# Reviewing mutations in a minibinder against an EsaB/YukD family protein

Target, an EsaB/YukD family protein from Eubacteriales (possibly a single domain of it): MMIVKVIFAEMNHAYDFKVDETQKVKQVATEMAEMIAEKEHLNLSKDPGMFLLCQQNRQSVFLPESTLADNQVSYGDTLFLV

Starting minibinder, 75 residues: NFKKAVEEYKKELEEIFDENGVPEEDRKKAFEQLDAIVEEAIEEVGGEDEEGEELLILLLKKLFKLLVFLFAKPN

A model of the two together, with the target as the first chain:
Amino acid sequence: MMIVKVIFAEMNHAYDFKVDETQKVKQVATEMAEMIAEKEHLNLSKDPGMFLLCQQNRQSVFLPESTLADNQVSYGDTLFLV
Amino acid sequence: NFKKAVEEYKKELEEIFDENGVPEEDRKKAFEQLDAIVEEAIEEVGGEDEEGEELLILLLKKLFKLLVFLFAKPN
């Protein structure tokens, strides 16, 4: 488990998430989007389950079948959810 | 047609990279990531029906905007 700061690009809001760094990115991104949508009372019908995670400082878009560990994400890193 | 959309977005990326003076090394990294993510998405979604193709095109649009953000607007 690690804590990362996630900026939800559509809203330009930052959230702290405690995540399992061994979980697949596609699953992590979907769960983050669902939790944010529930908290903010948003409808995600526009982007059904196809969210991407990336890291700006490394110019890296994470492969959905990879993990945060595979992408060498460290404790407290900032990610963008798109 | 998804294949056509991929070609069109790749052309547009090259134009944007040209306009912003993006180095060849960064372009290689950007296109390798585009290809890898698209290939993985096709395997997962299949893309054989209309809804699958629509999802892939939406992903491609997001990926295009994201690559412009990451590579054409340095830091």

The site centres on the target's strands, where L52, C54, V61, F80 and V82 form a largely hydrophobic surface, flanked by M50 and L63 and by the polar Q56, R58 and Q59. The binder lays helix 3 across this surface, while helix 2 hydrogen-bonds to the target backbone and forms a salt bridge from its E44 to target K26.

All structures and outcomes here are computed rather than measured, with each effect read from how the predicted interfaces score against each other. Every trial mutates the parent, meaning the best design so far.

## Trial 1: L to A at position 66, F to I at position 69, K to L at position 73

In the starting binder, L66 rests on target L52, C54, V61 and V82, and F69 on target Q56 and F80. K73, in the loop after helix 3, has no steady partner. The variant is predicted to bind better and becomes the parent.

A66 keeps only target V82, I69 keeps F80, and L73 grazes Q56. Binder K29, E40 and L70 gain packing, although K62 loses a backbone hydrogen bond. Smaller side chains may let the helices settle more closely, but no single mutation can be credited.

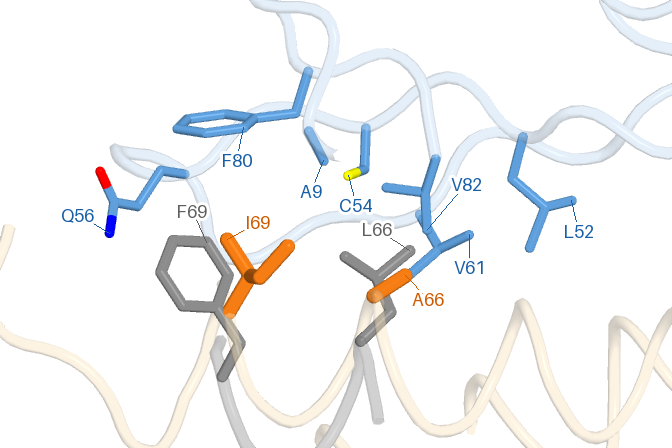
L to A at position 66 and F to I at position 69 near target V61, F80 and V82, with old side chains gray, new ones orange and target residues blue. Only one of the repeated predictions is pictured each time, with dashes for its possible hydrogen bonds; the description keeps to bonds found in a majority of the models.

## Trial 2: Q to R at position 33, K to E at position 65, L to F at position 73

On helix 2, Q33 hydrogen-bonds to the backbone of target Q59 and V61. Binder K65 lies against target V82, and L73 brushes target Q56. This combination is far inferior by the score and is dropped.

R33 retains the bond to V61 but loses the one to Q59, and E65 hardly reaches V82. A new backbone bond from F73 to target Q56 does not compensate. Losing glutamine's paired hydrogen bonds is a plausible cause, though it is not isolated.

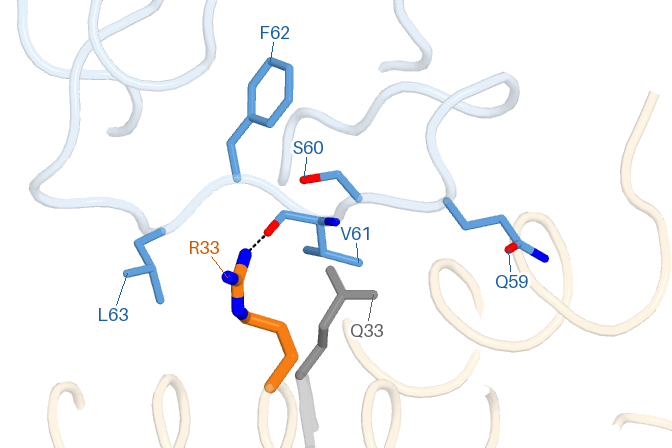
Q to R at position 33, beside target Q59, V61 and L63.

## Trial 3: E to D at position 40, A to G at position 66, L to M at position 67

Binder E40 touches target L63 and E65 and bonds to the E65 backbone. On helix 3, A66 meets target V82 and L67 skims target V61. Predicted binding is much worse, so the parent stays.

M67 sits against V61, but the shorter D40 has no lasting contact and G66 makes only faint ones. Binder K29 and Q33 each lose a bond to the target backbone. Reduced reach at 40 and glycine's tendency to loosen a helix could both contribute.

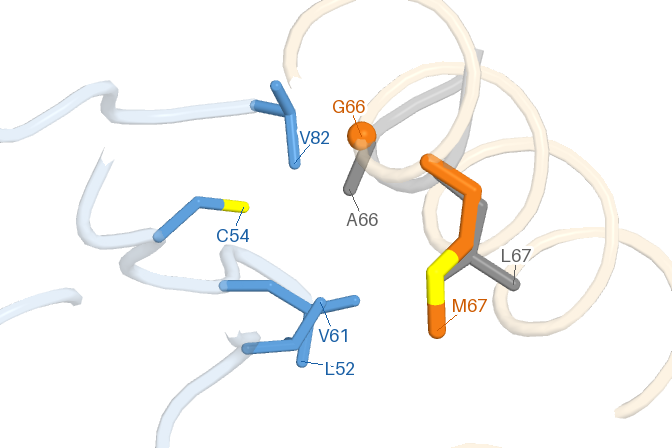
A to G at position 66 and L to M at position 67, with target C54, V61 and V82.

## Trial 4: I to F at position 37

I37, on binder helix 2, covers target V61 and L63. The mutation leaves the score about level and is not kept.

The ring reaches target L52 and P64 as well, while binder L59 and L63 both lose their packing against L52. Phenylalanine seems to redistribute hydrophobic contact without a net benefit.

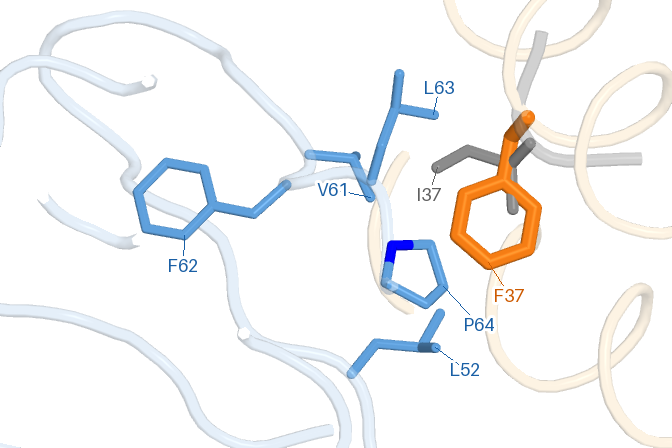
I to F at position 37, among target L52, V61, L63 and P64.

## Trial 5: I to M at position 37

Here the same isoleucine, against target V61 and L63, gives way to a flexible, unbranched chain. Predicted binding is essentially unchanged, and I37 stays.

M37 preserves both contacts and adds target P64. Together with phenylalanine, this suggests that the position accepts several hydrophobic shapes without rewarding extra reach.

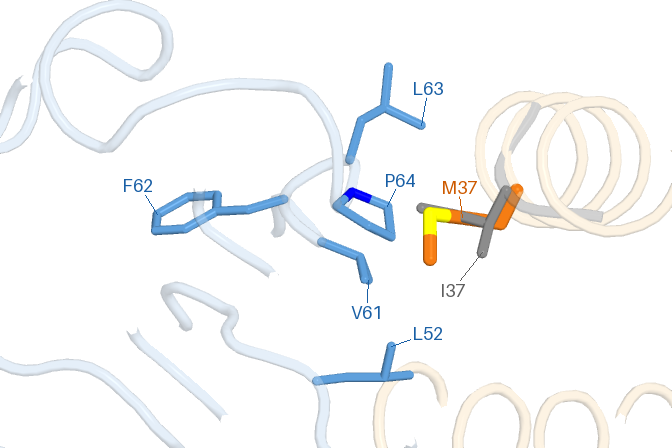
I to M at position 37, facing target V61, L63 and P64.

## Trial 6: L to M at position 58, K to N at position 62, P to R at position 74

On helix 3, L58 touches target M50, and K62 lies across target M50, L52 and V82. The backbone of binder P74 bonds to target Q56. By the score, the variant is inferior to the parent.

M58 and N62 both reach target K46, and N62 bonds to the M50 backbone, but the packing that lysine supplied disappears. R74 exchanges the Q56 bond for contact with target Q59. Lysine's long hydrocarbon stem may suit this nonpolar patch better than a short amide, though the loop change could also be responsible.

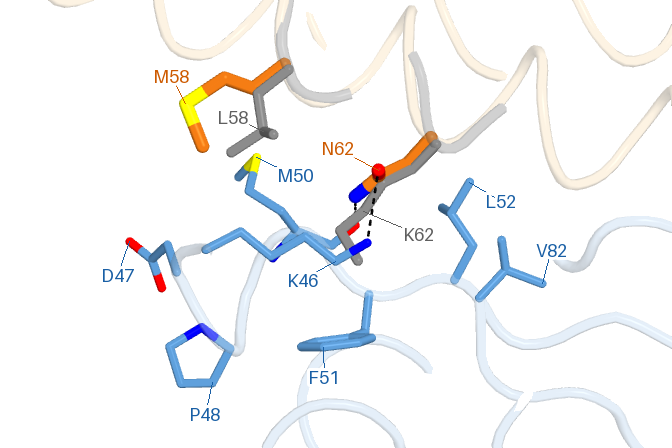
K to N at position 62 and L to M at position 58, near target K46, M50 and V82.

## Trial 7: L to W at position 63

The binder's L63, in helix 3, sits on target L52 and V61. With this one mutation, the design is predicted to bind far worse.

Despite its size, W63 only grazes L52. Helix 2 suffers too, as Q33 leaves target S60 and E40 loses its bond to target E65. The indole is probably too bulky for this spot and disturbs the seating of both helices.

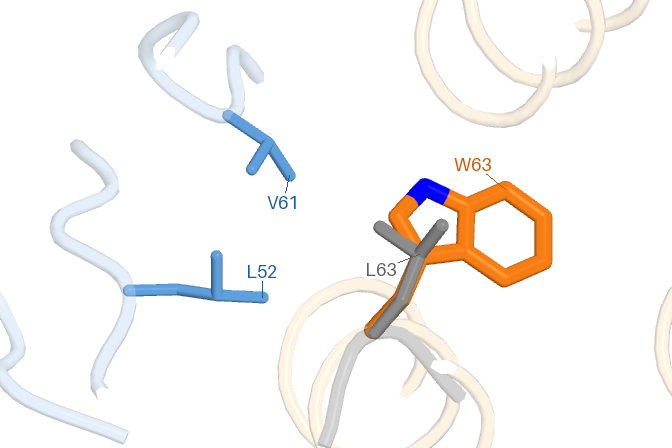
L to W at position 63, opposite target L52 and V61.

## Trial 8: K to N at position 29, Q to H at position 33, F to H at position 71

Binder K29 and Q33 hydrogen-bond along the target backbone at R58, Q59 and V61, while F71 leans on target Q59. The result is far inferior by the score.

N29 and H71 each bond to Q59, but the R58 bond goes, as does the one from binder L70 to Q59. H33 touches target S60 and V61 without glutamine's hydrogen bonds. As in trial 2, the loss at position 33 is a likely factor that cannot be separated from the accompanying mutations.

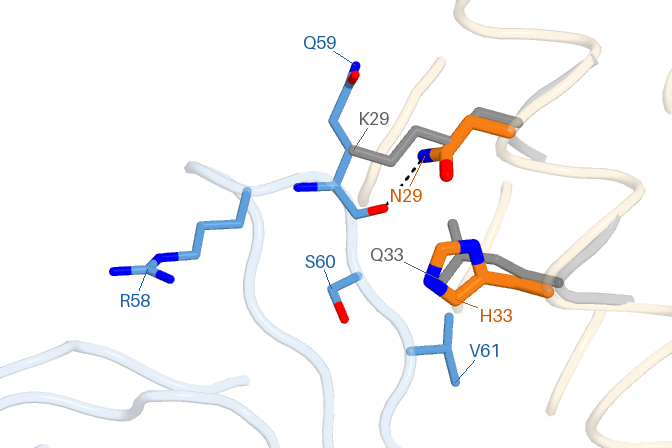
Q to H at position 33 and K to N at position 29, along target R58 through V61.

## Trial 9: E to A at position 40, A to P at position 66, F to Y at position 71

In the parent, E40 engages target L63 and E65, A66 meets target V82, and F71 meets target Q59. The variant is predicted to bind much worse.

It cannot be placed reliably on the target, so contacts offer no explanation. On general grounds proline is the main suspect, since it lacks the backbone NH that a helix needs.

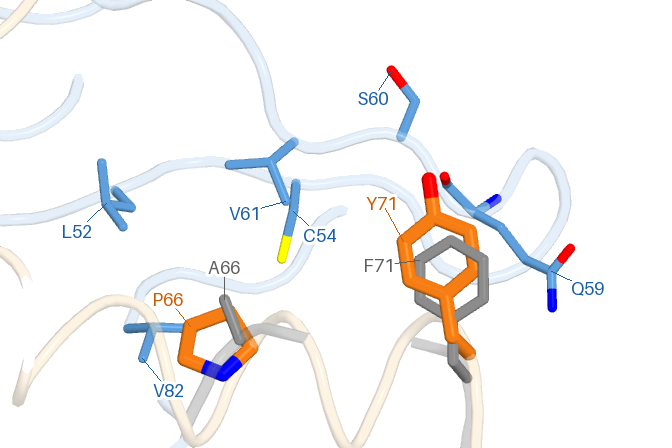
A to P at position 66 and F to Y at position 71, laid onto the parent's pose near target Q59, V61 and V82.

## Trial 10: K to R at position 29

K29, on binder helix 2, bonds to the backbone of target R58 and lies against Q59. The score is comparable to the parent's, and lysine is retained.

R29 hydrogen-bonds to Q59 instead, while binder Q33 and I37 shed some packing. One long, basic side chain can apparently stand in for another at this polar edge.

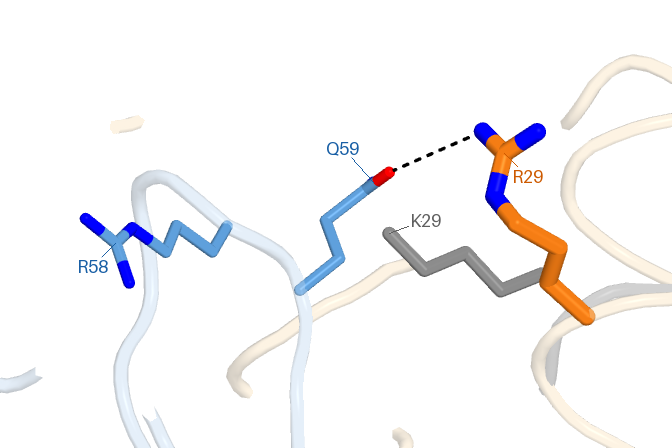
K to R at position 29, next to target R58 and Q59.

## Trial 11: L to V at position 70

Near the end of binder helix 3, L70 contacts target C54, Q56, Q59, S60 and V61, and its backbone bonds to Q59. Valine proves superior by the score, and this design becomes the parent.

V70 itself touches less, keeping C54, Q59 and S60 without the hydrogen bond. Elsewhere, binder D26 gains a bond to target Q59 and I37 reaches target P64. Similar gains bring no benefit in trials 4 and 5, so a better fit of the compact side chain may be the more important change.

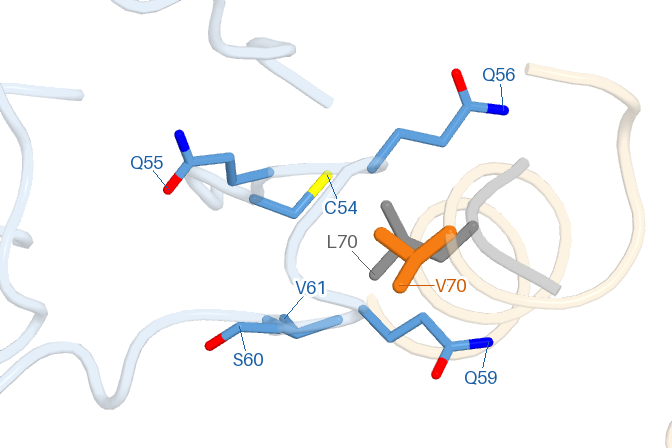
L to V at position 70, against target C54, Q59 and S60.

## Trial 12: E to H at position 40, L to R at position 58, F to Y at position 71

Binder E40 bonds to the backbone of target E65, close to that residue's like charge. L58 rests on target M50 and F71 on target Q59. Against the new parent, the variant is predicted to bind worse.

H40 removes the charge conflict, R58 forms a salt bridge with target D47, and Y71 bonds to the Q59 backbone. However, the E65 bond and the packing of position 58 on M50 vanish, and binder I37 leaves target L63 and P64. The polar gains may not repay the lost hydrophobic contact.

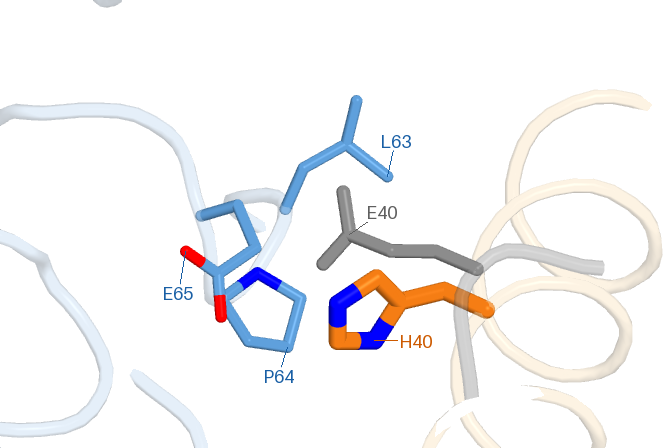
E to H at position 40, by target L63, P64 and E65.

## Trial 13: D to N at position 26, L to Q at position 55, A to P at position 66

Binder D26 bonds to target Q59, L55 skims target D47 and M50, and A66 now sits against target V61 and V82. The score marks this set as far inferior.

N26 loses the hydrogen bond and Q55 finds no steady partner. P66 still touches V61 and V82 and adds target L52, which binder L59 gives up. Helix strain from proline would fit both this result and trial 9, although neither tests it alone.

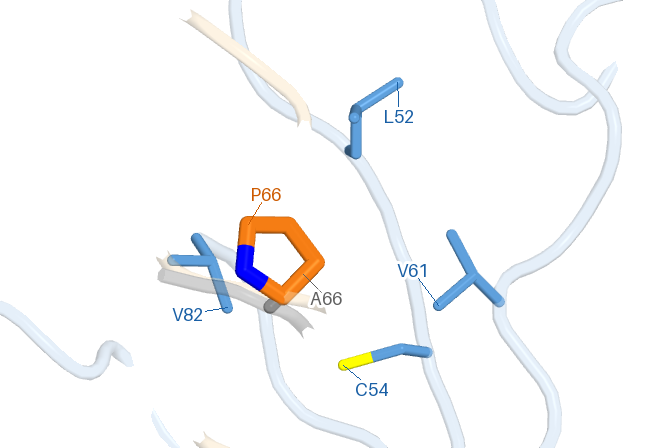
A to P at position 66, over target L52, V61 and V82.

## Trial 14: E to A at position 40

This mutation trims the binder glutamate that contacts target L63 and E65. Predicted binding is about the same, and the parent keeps E40.

A40 makes no stable contact, and binder I37 loses target L63 and P64. Relief of repulsion from E65 may offset these losses. Since the side chain appears dispensable, the setbacks in trials 3, 9 and 12 are hard to blame on losing its contacts alone.

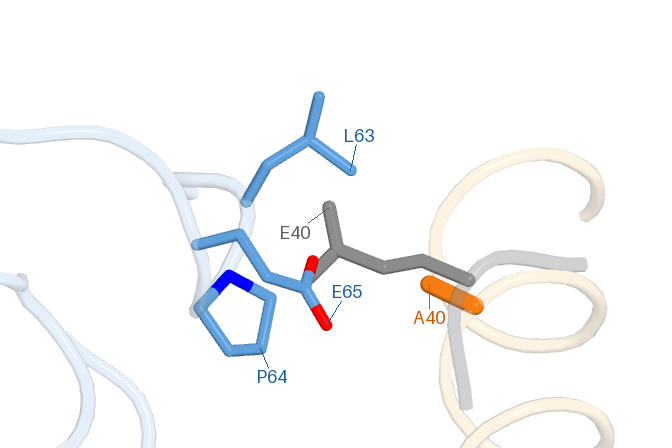
E to A at position 40, alongside target L63, P64 and E65.

## Trial 15: A to M at position 66, F to S at position 71, L to Y at position 73

Binder A66 faces target V61 and V82, F71 covers target Q59, and the L73 backbone bonds to target Q56. Much worse binding is predicted for this variant.

No trustworthy arrangement of the complex emerges, leaving the cause open. Methionine might crowd position 66, but the starting design accommodates leucine there, so the loss of the F71 ring or the loop change may matter as much.

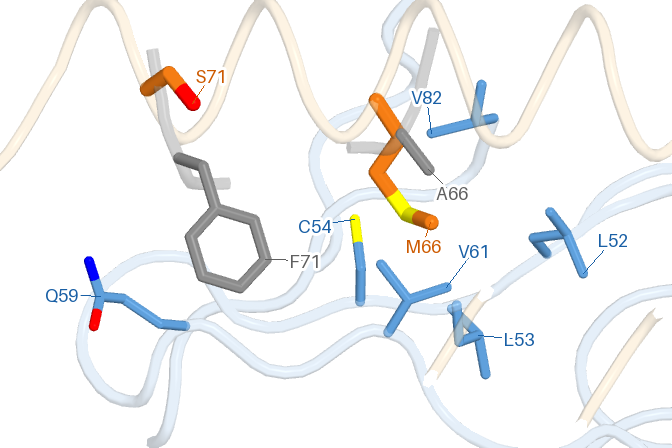
A to M at position 66 and F to S at position 71, superimposed on the parent's pose with target Q59, V61 and V82.

## Trial 16: K to M at position 65

K65, on binder helix 3, makes only glancing contact with target V82. The score hardly moves, and the mutation is not carried forward.

M65 settles against V82 with no other contact changing. The position is probably too peripheral for the added packing to count.

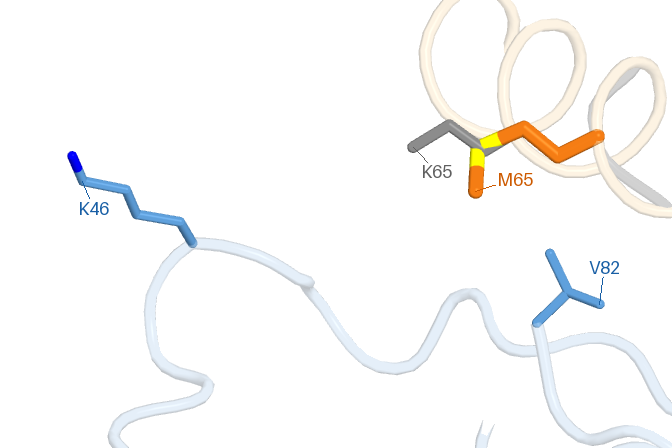
K to M at position 65, with target K46 and V82.

## Trial 17: P to E at position 74

In the binder's terminal loop, P74 bonds through its backbone to target Q56. The glutamate variant is inferior by the score and is set aside.

E74 has no persistent contact with the target. Proline's rigid ring likely holds the loop in a shape that presents its backbone to Q56.

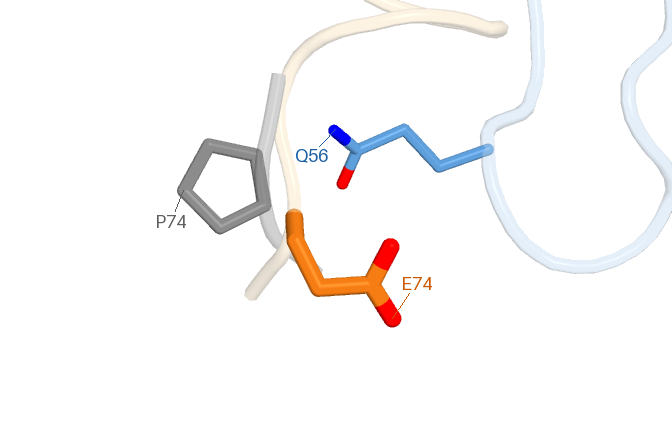
P to E at position 74, near target Q56.

## The resulting design

The best design comes from trial 11 and is predicted to bind far better than the start, with a confidently modelled interface. It carries L to A at position 66, F to I at position 69, L to V at position 70 and K to L at position 73.

Final sequence: NFKKAVEEYKKELEEIFDENGVPEEDRKKAFEQLDAIVEEAIEEVGGEDEEGEELLILLLKKLFKALVIVFALPN

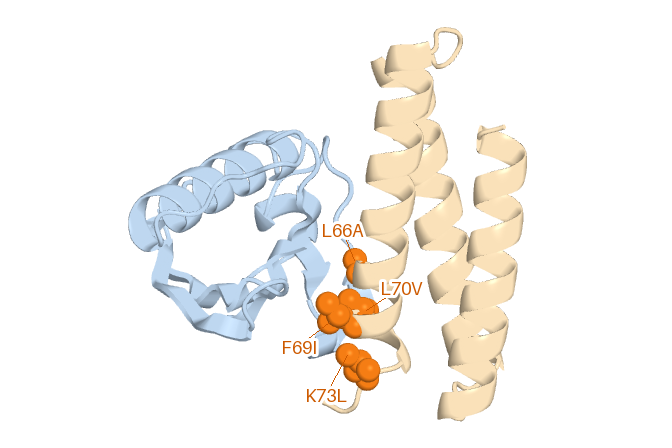
The whole final complex, with the target pale blue, the binder pale orange and side chains that differ from the start as orange spheres.

## What this target wants from a binder

The predictions favor modestly sized hydrophobic side chains where helix 3 crosses the target's strands. The clearest evidence is for valine over leucine at binder position 70, against target C54, Q59 and S60, and for leucine over tryptophan at 63, against target L52. Binder A66, I69 and L73 are supported as a group, while L58, L59 and the stem of K62 cover target M50.

Along the polar edge, the favored design uses Q33 to bond to the backbone of target Q59 and V61, with lysine at binder position 29, where arginine does about as well. Binder P74 helps the loop meet target Q56. Position 37 accepts isoleucine, methionine or phenylalanine, and neither alanine at 40 nor methionine at 65 changes much.

The predictions argue against great bulk at binder position 63 and glutamate at 74. Less directly, because these mutations only appear in combinations, they also disfavor proline or glycine at 66, replacing Q33, and trading the packing around target M50 for polar contacts.